# A minibinder at the surface of a bacterial methyltransferase

Our target was a bacterial methyltransferase: MSSRARIYDAVRGIPRGRVSTYGRVAASVGMPGHARQVGYALAALDGDSDVPWHRVVNARGEVSARSGDRTAEGLQRALLESEGVRFDARGRIDLERYLAS

Our starting design was a minibinder of 92 residues: MSERKIRIREWLERVRRRAQRSNDPRRRRNFAKYLSQLVNYLLEEYADKGSPDARQLEEMLRIFRRGARKSSGMSKEELEELLDELEEILDQ

The predicted pose of the binder on its target:
């Protein structure tokens, strides 16, 4: 029943080729306004987790490394691109097109 | 090589170049962490469970996870060999 477990379950529900945002995930688990807590929960994942953390982006549709590491940002983008998500020239995802319902 | 794997392949090549340029074992430890995330993704999203490729990816996952936890990181040679194996899987 932990908030972290609810966050992970919500993220598991994001389909391949779709994204959500930290704020939308927080709202979906009864924690509106707690986008930062979602970021902390995803940063705590082990490397072998089945939670699709790469499908959560910021409110501008940008990938953001939880550690500020551009290698991690590049991985997230590559995984999303492999699922058919397109980035524009500024590195943003069109959220109207790719947000999970 | 499928179109969807091209971006993963490009990211992997950037990791290889950065690893070749660095003598810092902490950087190799961080690469092992991100490579374990990639291998786990490939297992979950693309590999047929029980296939030879899935078993190879499972072994690579264990090695990368160990390399991510060691304070000295993986050796440069071990990392290069695993990158070669991973590229072969992506190229199939």
């Amino acid at each position: 029943m932990s908030s972290r477990a609810r966050i992970y379950d919500a993220v598991r529900g994001i389909p391949r080729g779709r994204v959500s945002t930290y704020g939308r995930v927080a709202a979906s688990v009864g924690m509106p306004g707690h986008a930062r807590q979602v970021g902390y929960a995803l940063a705590a994942l082990d490397g072998d987790s089945d939670v699709p953390w790469h499908r959560v982006v910021n409110a501008r549709g940008e990938v953001s490394a939880r550690s500020g590491d551009r290698t991690a940002e590049g991985l997230q983008r590559a995984l999303l691109e492999s699922e058919g998500v397109r980035f524009d020239a500024r590195g943003r995802i069109d959220l109207e097109r790719y947000l999970a319902s | 090589m499928s179109e969807r794997k091209i971006r993963i392949r490009e990211w992997l090549e950037r990791v290889r170049r950065r690893a070749q340029r660095s003598n810092d074992p902490r950087r190799r430890r961080n690469f092992a962490k991100y490579l374990s995330q990639l291998v786990n993704y490939l297992l979950e999203e693309y590999a047929d469970k029980g296939s030879p490729d899935a078993r190879q990816l499972e072994e690579m996952l264990r090695i990368f996870r160990r390399g991510a936890r060691k304070s000295s990181g993986m050796s440069k040679e071990e990392l290069e060999e695993l990158l070669d194996e991973l590229e072969e899987i992506l190229d199939q």

Let me walk you around the site. A helical stretch of the target, from T71 to E83, presented a hydrophobic strip made of L75, A78 and L79. Nearby lay the target's W53 and H54, its positively charged R16, and an acidic loop carrying D48 and D50. The binder laid helices 1 and 2 across this surface, and helix 3 reached the acidic loop.

Every structure and binding outcome here was computed, and none was measured. A script chose the substitutions, and each variant was built on and compared with the best design so far, which I'll call the reference.

## The hydrophobic strip and its charged edge

We began with R4L, L38H and E45D. The binder's R4 had rested against target S82, L38 had covered target L75, and E45 had formed salt bridges with target R16 and R55. Predicted affinity for the target worsened sharply. The variant could not be placed reliably, so I can only infer that a polar histidine suited the leucine surface poorly, or that aspartate fell short of the arginines.

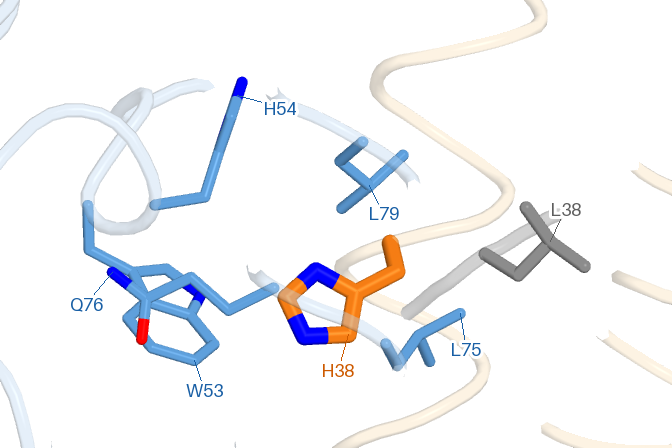
L38H, with the old side chain gray, the new one orange, and target W53, H54, L75, Q76 and L79 blue. Only one of the repeated predictions is pictured each time, with dashes for its possible hydrogen bonds; the text follows the consensus of the predictions, so the two can differ.

Next came W11F and R65M. On helix 1, W11 had lain over target T71, G74 and L75 and hydrogen-bonded to the T71 backbone, while R65 had paired with target D48. With these substitutions, the binder was predicted to rank alongside the reference, which we kept. Both new residues held their neighbours but gave up the polar interactions, and binder R7 and I8 lost some contact with the strip. Apparently a smaller aromatic ring could do much of the tryptophan's job.

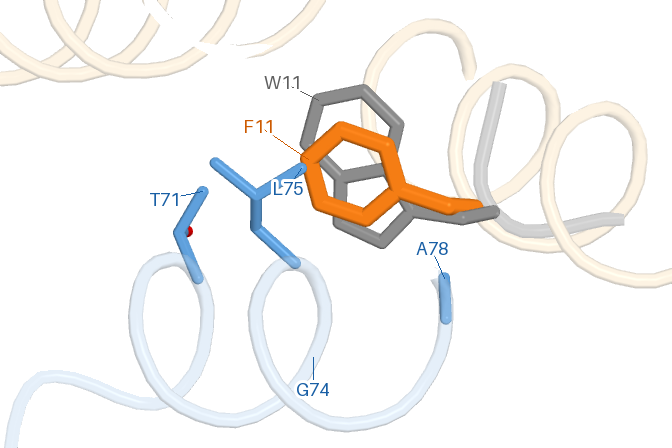
W11F beside target T71, G74, L75 and A78.

Then we had R18M, E44K and E45K. Binder R18 had hydrogen-bonded to target T71, E44 had grazed target D50, and E45 had engaged the two target arginines. The set left a weaker predicted binder. M18 only brushed T71, and K44 gained a hydrogen bond to the D50 backbone, but K45 put a positive charge near target R55. Trading salt bridges for repulsion plausibly outweighed that new bond.

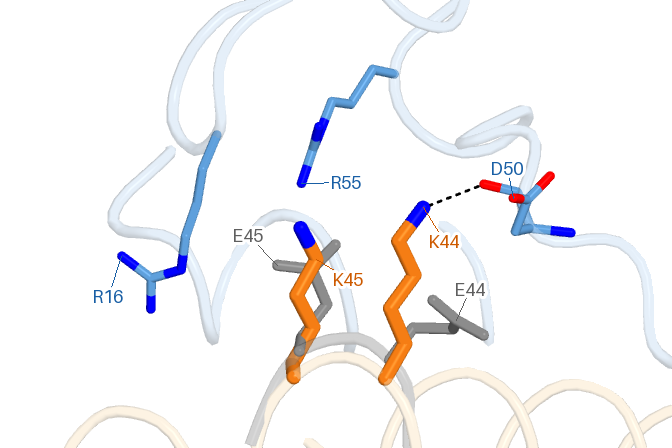
E45K and E44K with target R16, D50 and R55.

Consider R7Y, L38F and L61P. Binder R7 had touched target A78 and formed a salt bridge with E81, while the two leucines had met target L75 and D48, respectively. Introduced together, these were a large setback for modelled binding, and no dependable arrangement emerged. Proline may have disrupted helix 3, or phenylalanine may have crowded the strip.

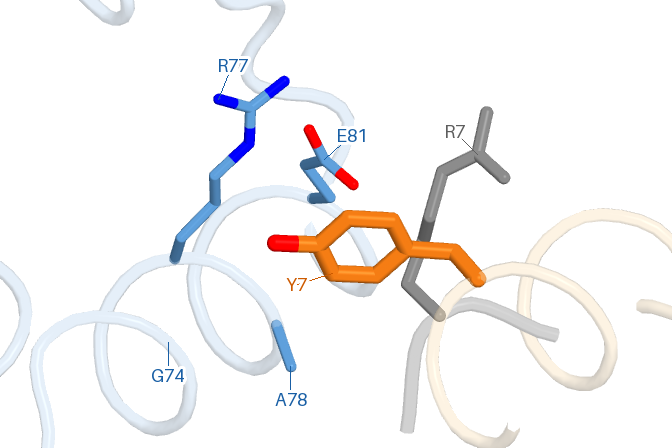
R7Y near target G74, R77, A78 and E81.

Another variant carried Q37N, E45V and Y46H. Binder Q37 had sat against target G47 and W53, and both E45 and Y46 had made polar interactions with target R16. In silico, the combination lowered affinity. N37 kept its neighbours, but V45 merely leaned on R16, and H46 found no lasting partner. The likely cost was leaving that arginine without its salt bridge and hydrogen bond.

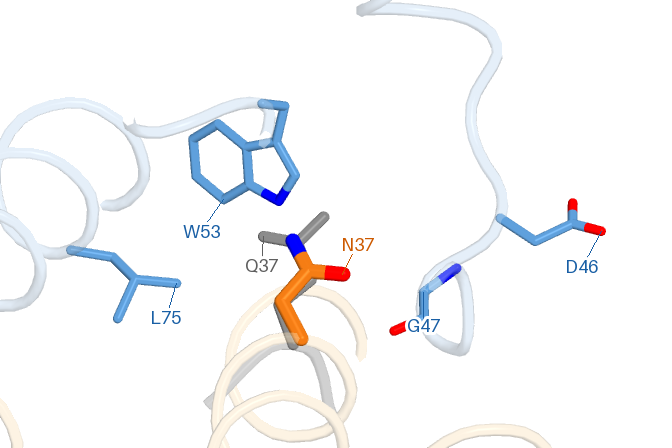
Q37N among target D46, G47, W53 and L75.

## Binder helix 2 and its neighbours

Now take V15K and Y34K. Binder V15 had skimmed target T71, and Y34 had covered target T71, A72 and L75 while hydrogen-bonding to D69. My read of the prediction was a large loss in affinity. With no trustworthy placement, the contacts offered no explanation, though two new charges beside a partly nonpolar surface could have been costly.

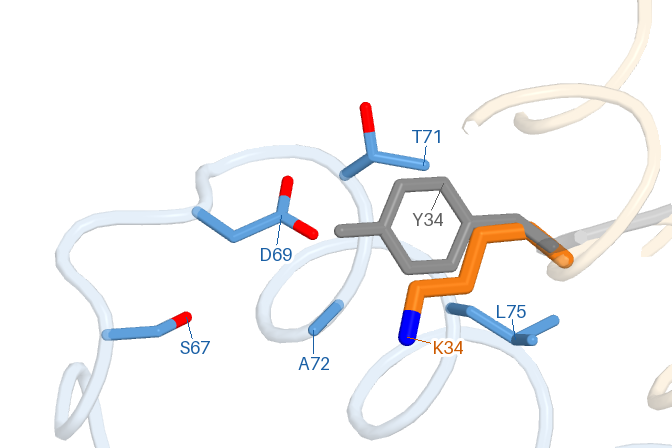
Y34K with target S67, D69, T71, A72 and L75.

Y34K then appeared with R7Y, replacing that same tyrosine and the arginine paired with target E81. Computed affinity for the target worsened. K34 hardly reached target D69 and L75, Y7 touched E81 without a salt bridge, and binder I8, W11 and Q37 also lost contacts. Since this drop was milder than the previous one, V15K had probably added harm of its own there.

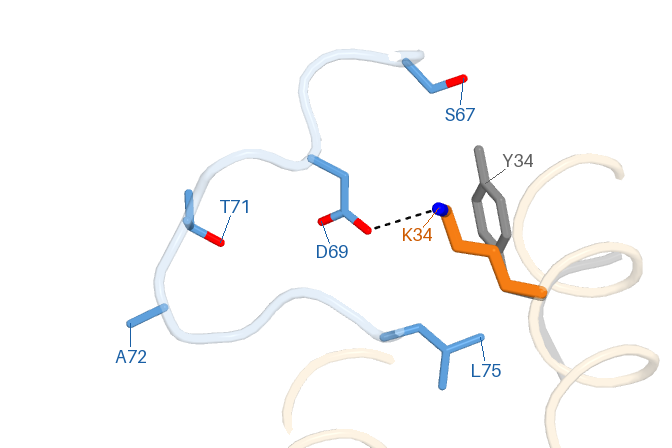
Y34K facing target S67, D69, T71, A72 and L75.

What about Y41I and L61F? Binder Y41 had nestled among target H54, L79 and E83, hydrogen-bonding to S82 and E83, and L61 had touched target D48. With this pair, the binder was expected to rank far below the reference. F61 still met D48, but I41 retained only H54. Binder I8 came off the target helix, while K33 and Q37 gained contacts with target D46. I suspect the binder shifted once the tyrosine's ring and hydroxyl were gone.

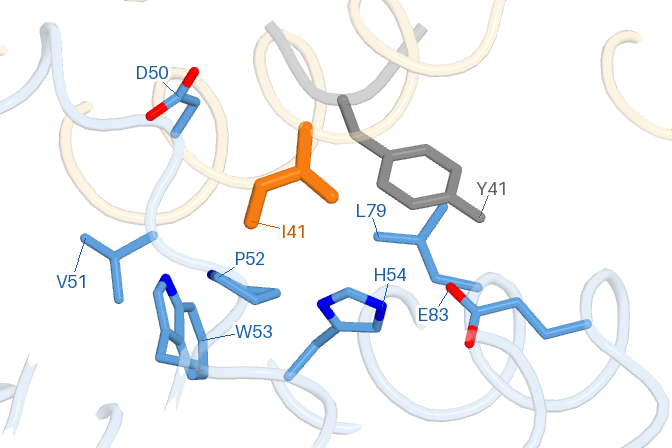
Y41I amid target D50, W53, H54, L79 and E83.

The next set was R4Q, L38F and N40D. Binder R4 and L38 had met target S82 and L75, and N40 had hydrogen-bonded to the backbone of target D48 and S49. These substitutions left a much weaker predicted binder, with no well-defined position on the target. Aspartate lacks asparagine's donor group and would have brought negative charge to an acidic loop, although the bulky F38 was again a suspect.

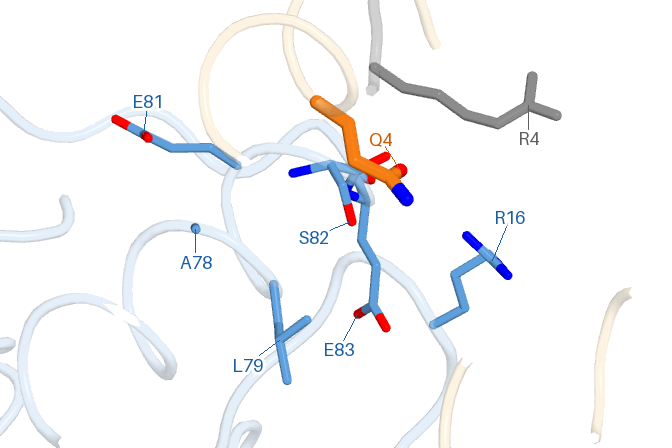
R4Q, laid onto the earlier design's pose, with target R16, A78, L79, E81, S82 and E83.

Then came F31M, Y41T and E45L. Binder F31 had rested on target T71, Y41 had spanned target H54, L79, S82 and E83, and E45 had paired with target R16 and R55. In this binder, they were a severe setback for predicted binding. M31 lost steady contact, T41 touched L79 and E83 without hydrogen bonds, and L45 met R16 without a complementary charge. Binder R4 and K33 picked up contacts, apparently too little to offset those losses.

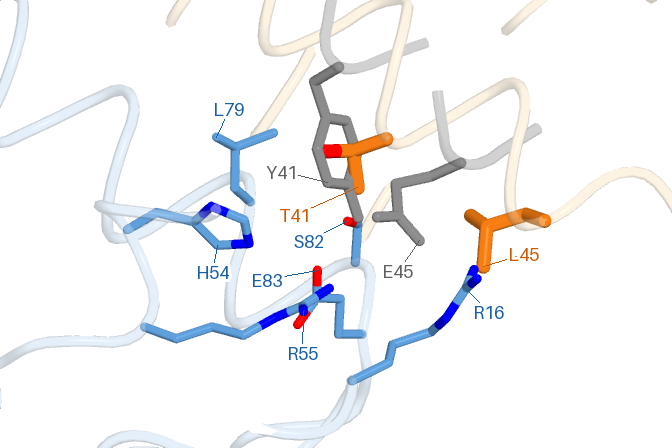
Y41T and E45L with target R16, H54, R55, L79, S82 and E83.

Now consider K33R, Y34S and L61K. Binder K33 had lacked a steady partner, Y34 had covered the target from D69 to L75, and L61 had met target D48. In silico, the trio raised affinity, and this variant became the reference.

The new contacts were all faint: R33 with target D69, S34 with target T71, A72 and L75, and K61 with target G47 and D48. Binder W11 also gained target A78, while Q37 lost G47. Positive charge near the aspartates may have helped, and a small serine may have fitted where lysine had not, but the contacts did not single out a cause.

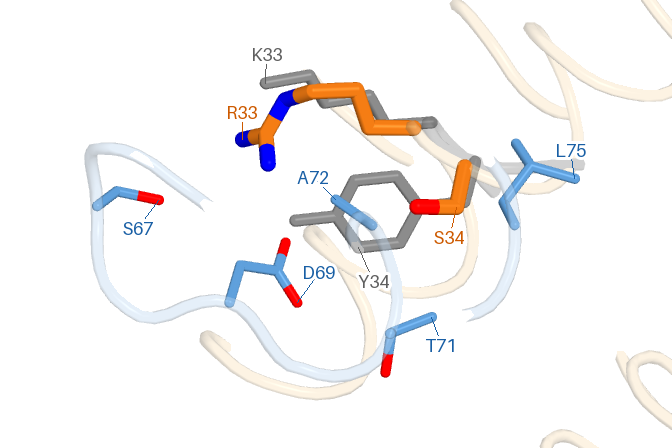
Y34S and K33R beside target S67, D69, T71, A72 and L75.

## Around the target's L75 and L79

On that reference came F31V, R33K and L38I. Binder F31 had touched target T71, R33 had grazed target D69, and L38 had covered target L75. I read this prediction as a large loss in affinity. V31 only skimmed T71, I38 stayed on L75, and K33 hydrogen-bonded to the backbone of target L45. Such modest changes hardly explained the size of the drop, though two beta-branched residues might have strained helix 2.

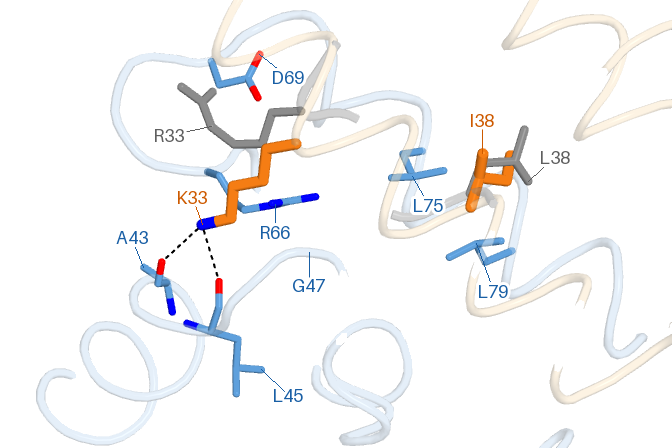
L38I and R33K with target L45, G47, R66, D69, L75 and L79.

Next were W11L and R65N. Binder W11 had by now covered target T71, G74, L75 and A78, and R65 had formed salt bridges with target D46 and D48. Modelled affinity worsened greatly, and the binding geometry became uncertain. An earlier variant had tolerated both phenylalanine at 11 and the loss of R65, so I lean toward blaming the missing aromatic ring.

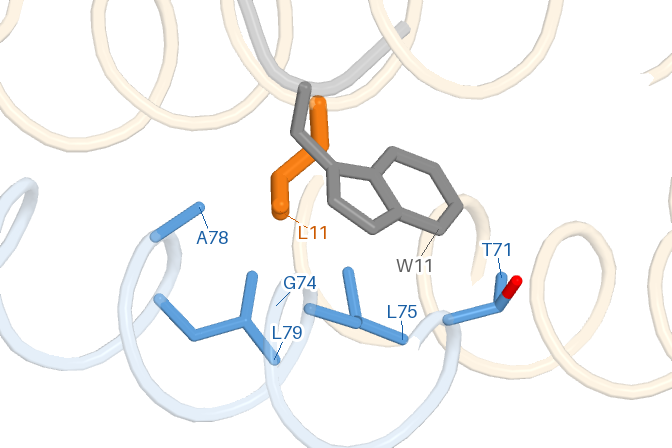
W11L, laid onto the earlier design's pose, with target T71, G74, L75, A78 and L79.

Take R18K and Y41W. Binder R18 had hydrogen-bonded to target T71, and Y41 to target R16, S82 and E83. With these two, the binder ranked far below the reference in the prediction. K18 scarcely reached T71. W41 kept target L79 and the bond to E83 but lost H54 and its other hydrogen bonds, and binder E45 parted from target R55. Being aromatic was apparently not enough here, and tyrosine's size and hydroxyl probably mattered.

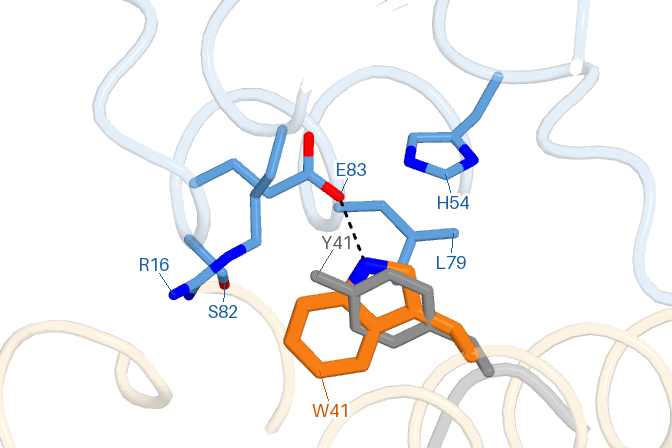
Y41W among target R16, H54, L79, S82 and E83.

Another variant combined W11I, F31M and S36T. Binder W11 had lain along the target helix, F31 had touched target T71, and S36 had made no lasting contact. The combination left a far weaker computed binder, for which no reliable complex emerged. That fitted a need for a broad, flat ring over the target's small G74, although losing F31 could also have contributed.

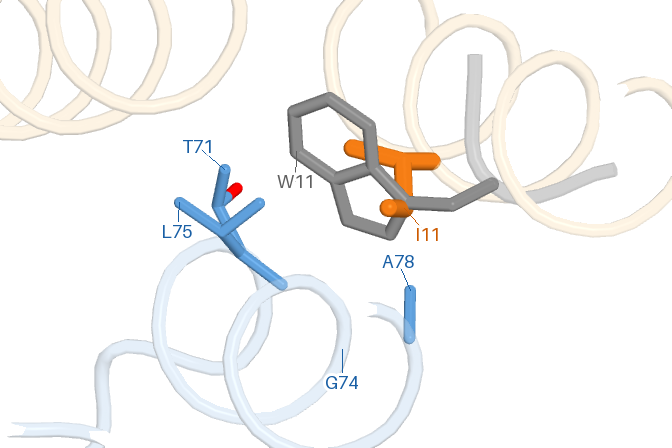
W11I against target T71, G74, L75 and A78.

## The target's acidic loop

Then we had E44Q and K61R. Binder E44 had rested against target D50, and K61 had brushed target G47 and D48. Introduced together, they were an improvement for predicted binding, and both were carried forward in a new reference.

Q44 stayed against D50, and R61 made fuller contact with D48. Removing a negative charge beside an aspartate plausibly helped, as might arginine's longer reach. The gain came even though binder R65 lost its salt bridge to D48, and binder R18 and R33 approached the like charges of target R70 and R66.

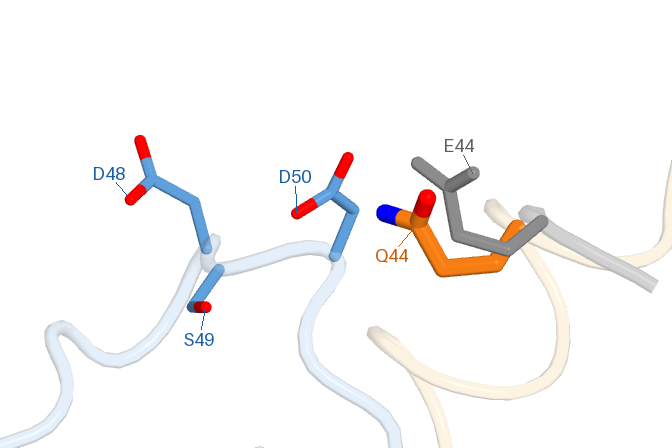
E44Q beside target D48, S49 and D50.

What about N40Y, E45R and R61L? Binder N40 had hydrogen-bonded to the backbone of target G47 and S49, E45 had paired with target R16, and R61 had met target D48. In silico, these lowered affinity steeply. Y40 lay along the loop and bonded to the D48 backbone, and L61 kept contact with D48, but R45 now faced the positive R16. As with lysine at 45, charge repulsion was a likely contributor.

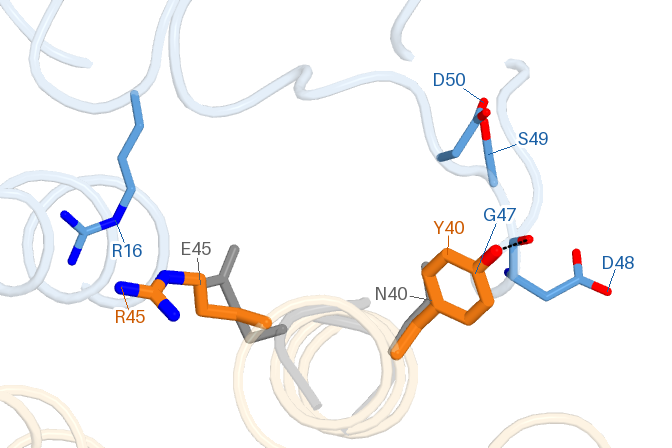
N40Y and E45R with target R16, G47, D48, S49 and D50.

Consider F31G, Y41S and Q44M. Binder F31 had touched target T71, Y41 had sat on target H54 and L79 while bonding to R16 and E83, and Q44 had met target D50. My read of the computed result was a large loss in affinity. G31 had no steady partner and S41 kept only L79, although M44 reached target P52 as well as D50. Removing both rings probably hollowed out the interface, and glycine may have loosened helix 2.

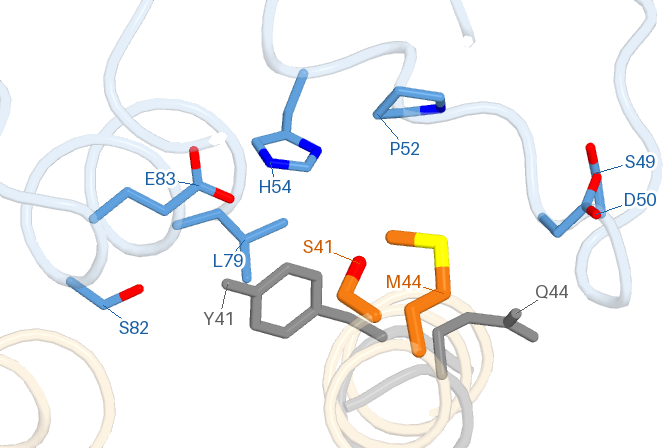
Y41S and Q44M with target S49, D50, P52, H54, L79, S82 and E83.

## The whole interface

The best design overall carried K33R, Y34S, E44Q and L61R, with position 61 having passed through lysine. It was predicted to bind better than the start, with a confidently modelled interface.

Here is its sequence: MSERKIRIREWLERVRRRAQRSNDPRRRRNFARSLSQLVNYLLQEYADKGSPDARQLEEMRRIFRRGARKSSGMSKEELEELLDELEEILDQ

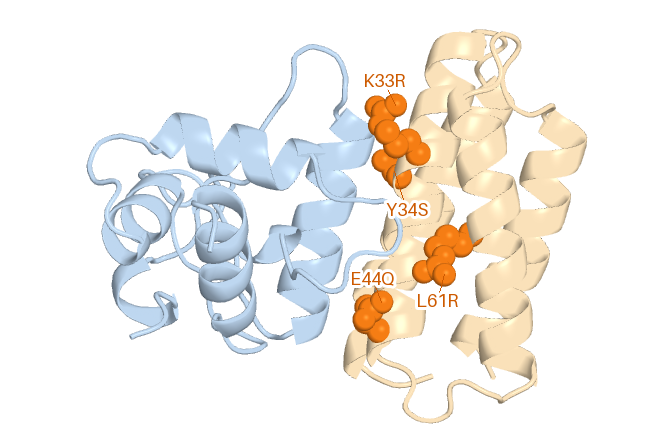
The whole final complex, with the target pale blue, the binder pale orange, and side chains that differ from the start as orange spheres.

So what did this target want? Substitutions always came in groups, so these lessons are inferences. The predictions favored an aromatic ring at binder position 11, over target G74 and L75, and tyrosine at 41, combining contact with target H54 and L79 with hydrogen bonds to R16 and E83. They favored keeping the binder's L38 on target L75, its F31 on target T71, and its E45 opposite target R16. Every variant that altered 31, 38, 41 or 45 fared worse.

Near the acidic loop, the predictions favored neutral amides at binder positions 40 and 44 and arginine at 61. Toward target D69, they accepted arginine at 33 with a small serine at 34. The things to avoid were positive charge at 45, lysine at 34, an aliphatic residue at 11, added negative charge by the acidic loop, and probably proline or glycine within the binder's helices.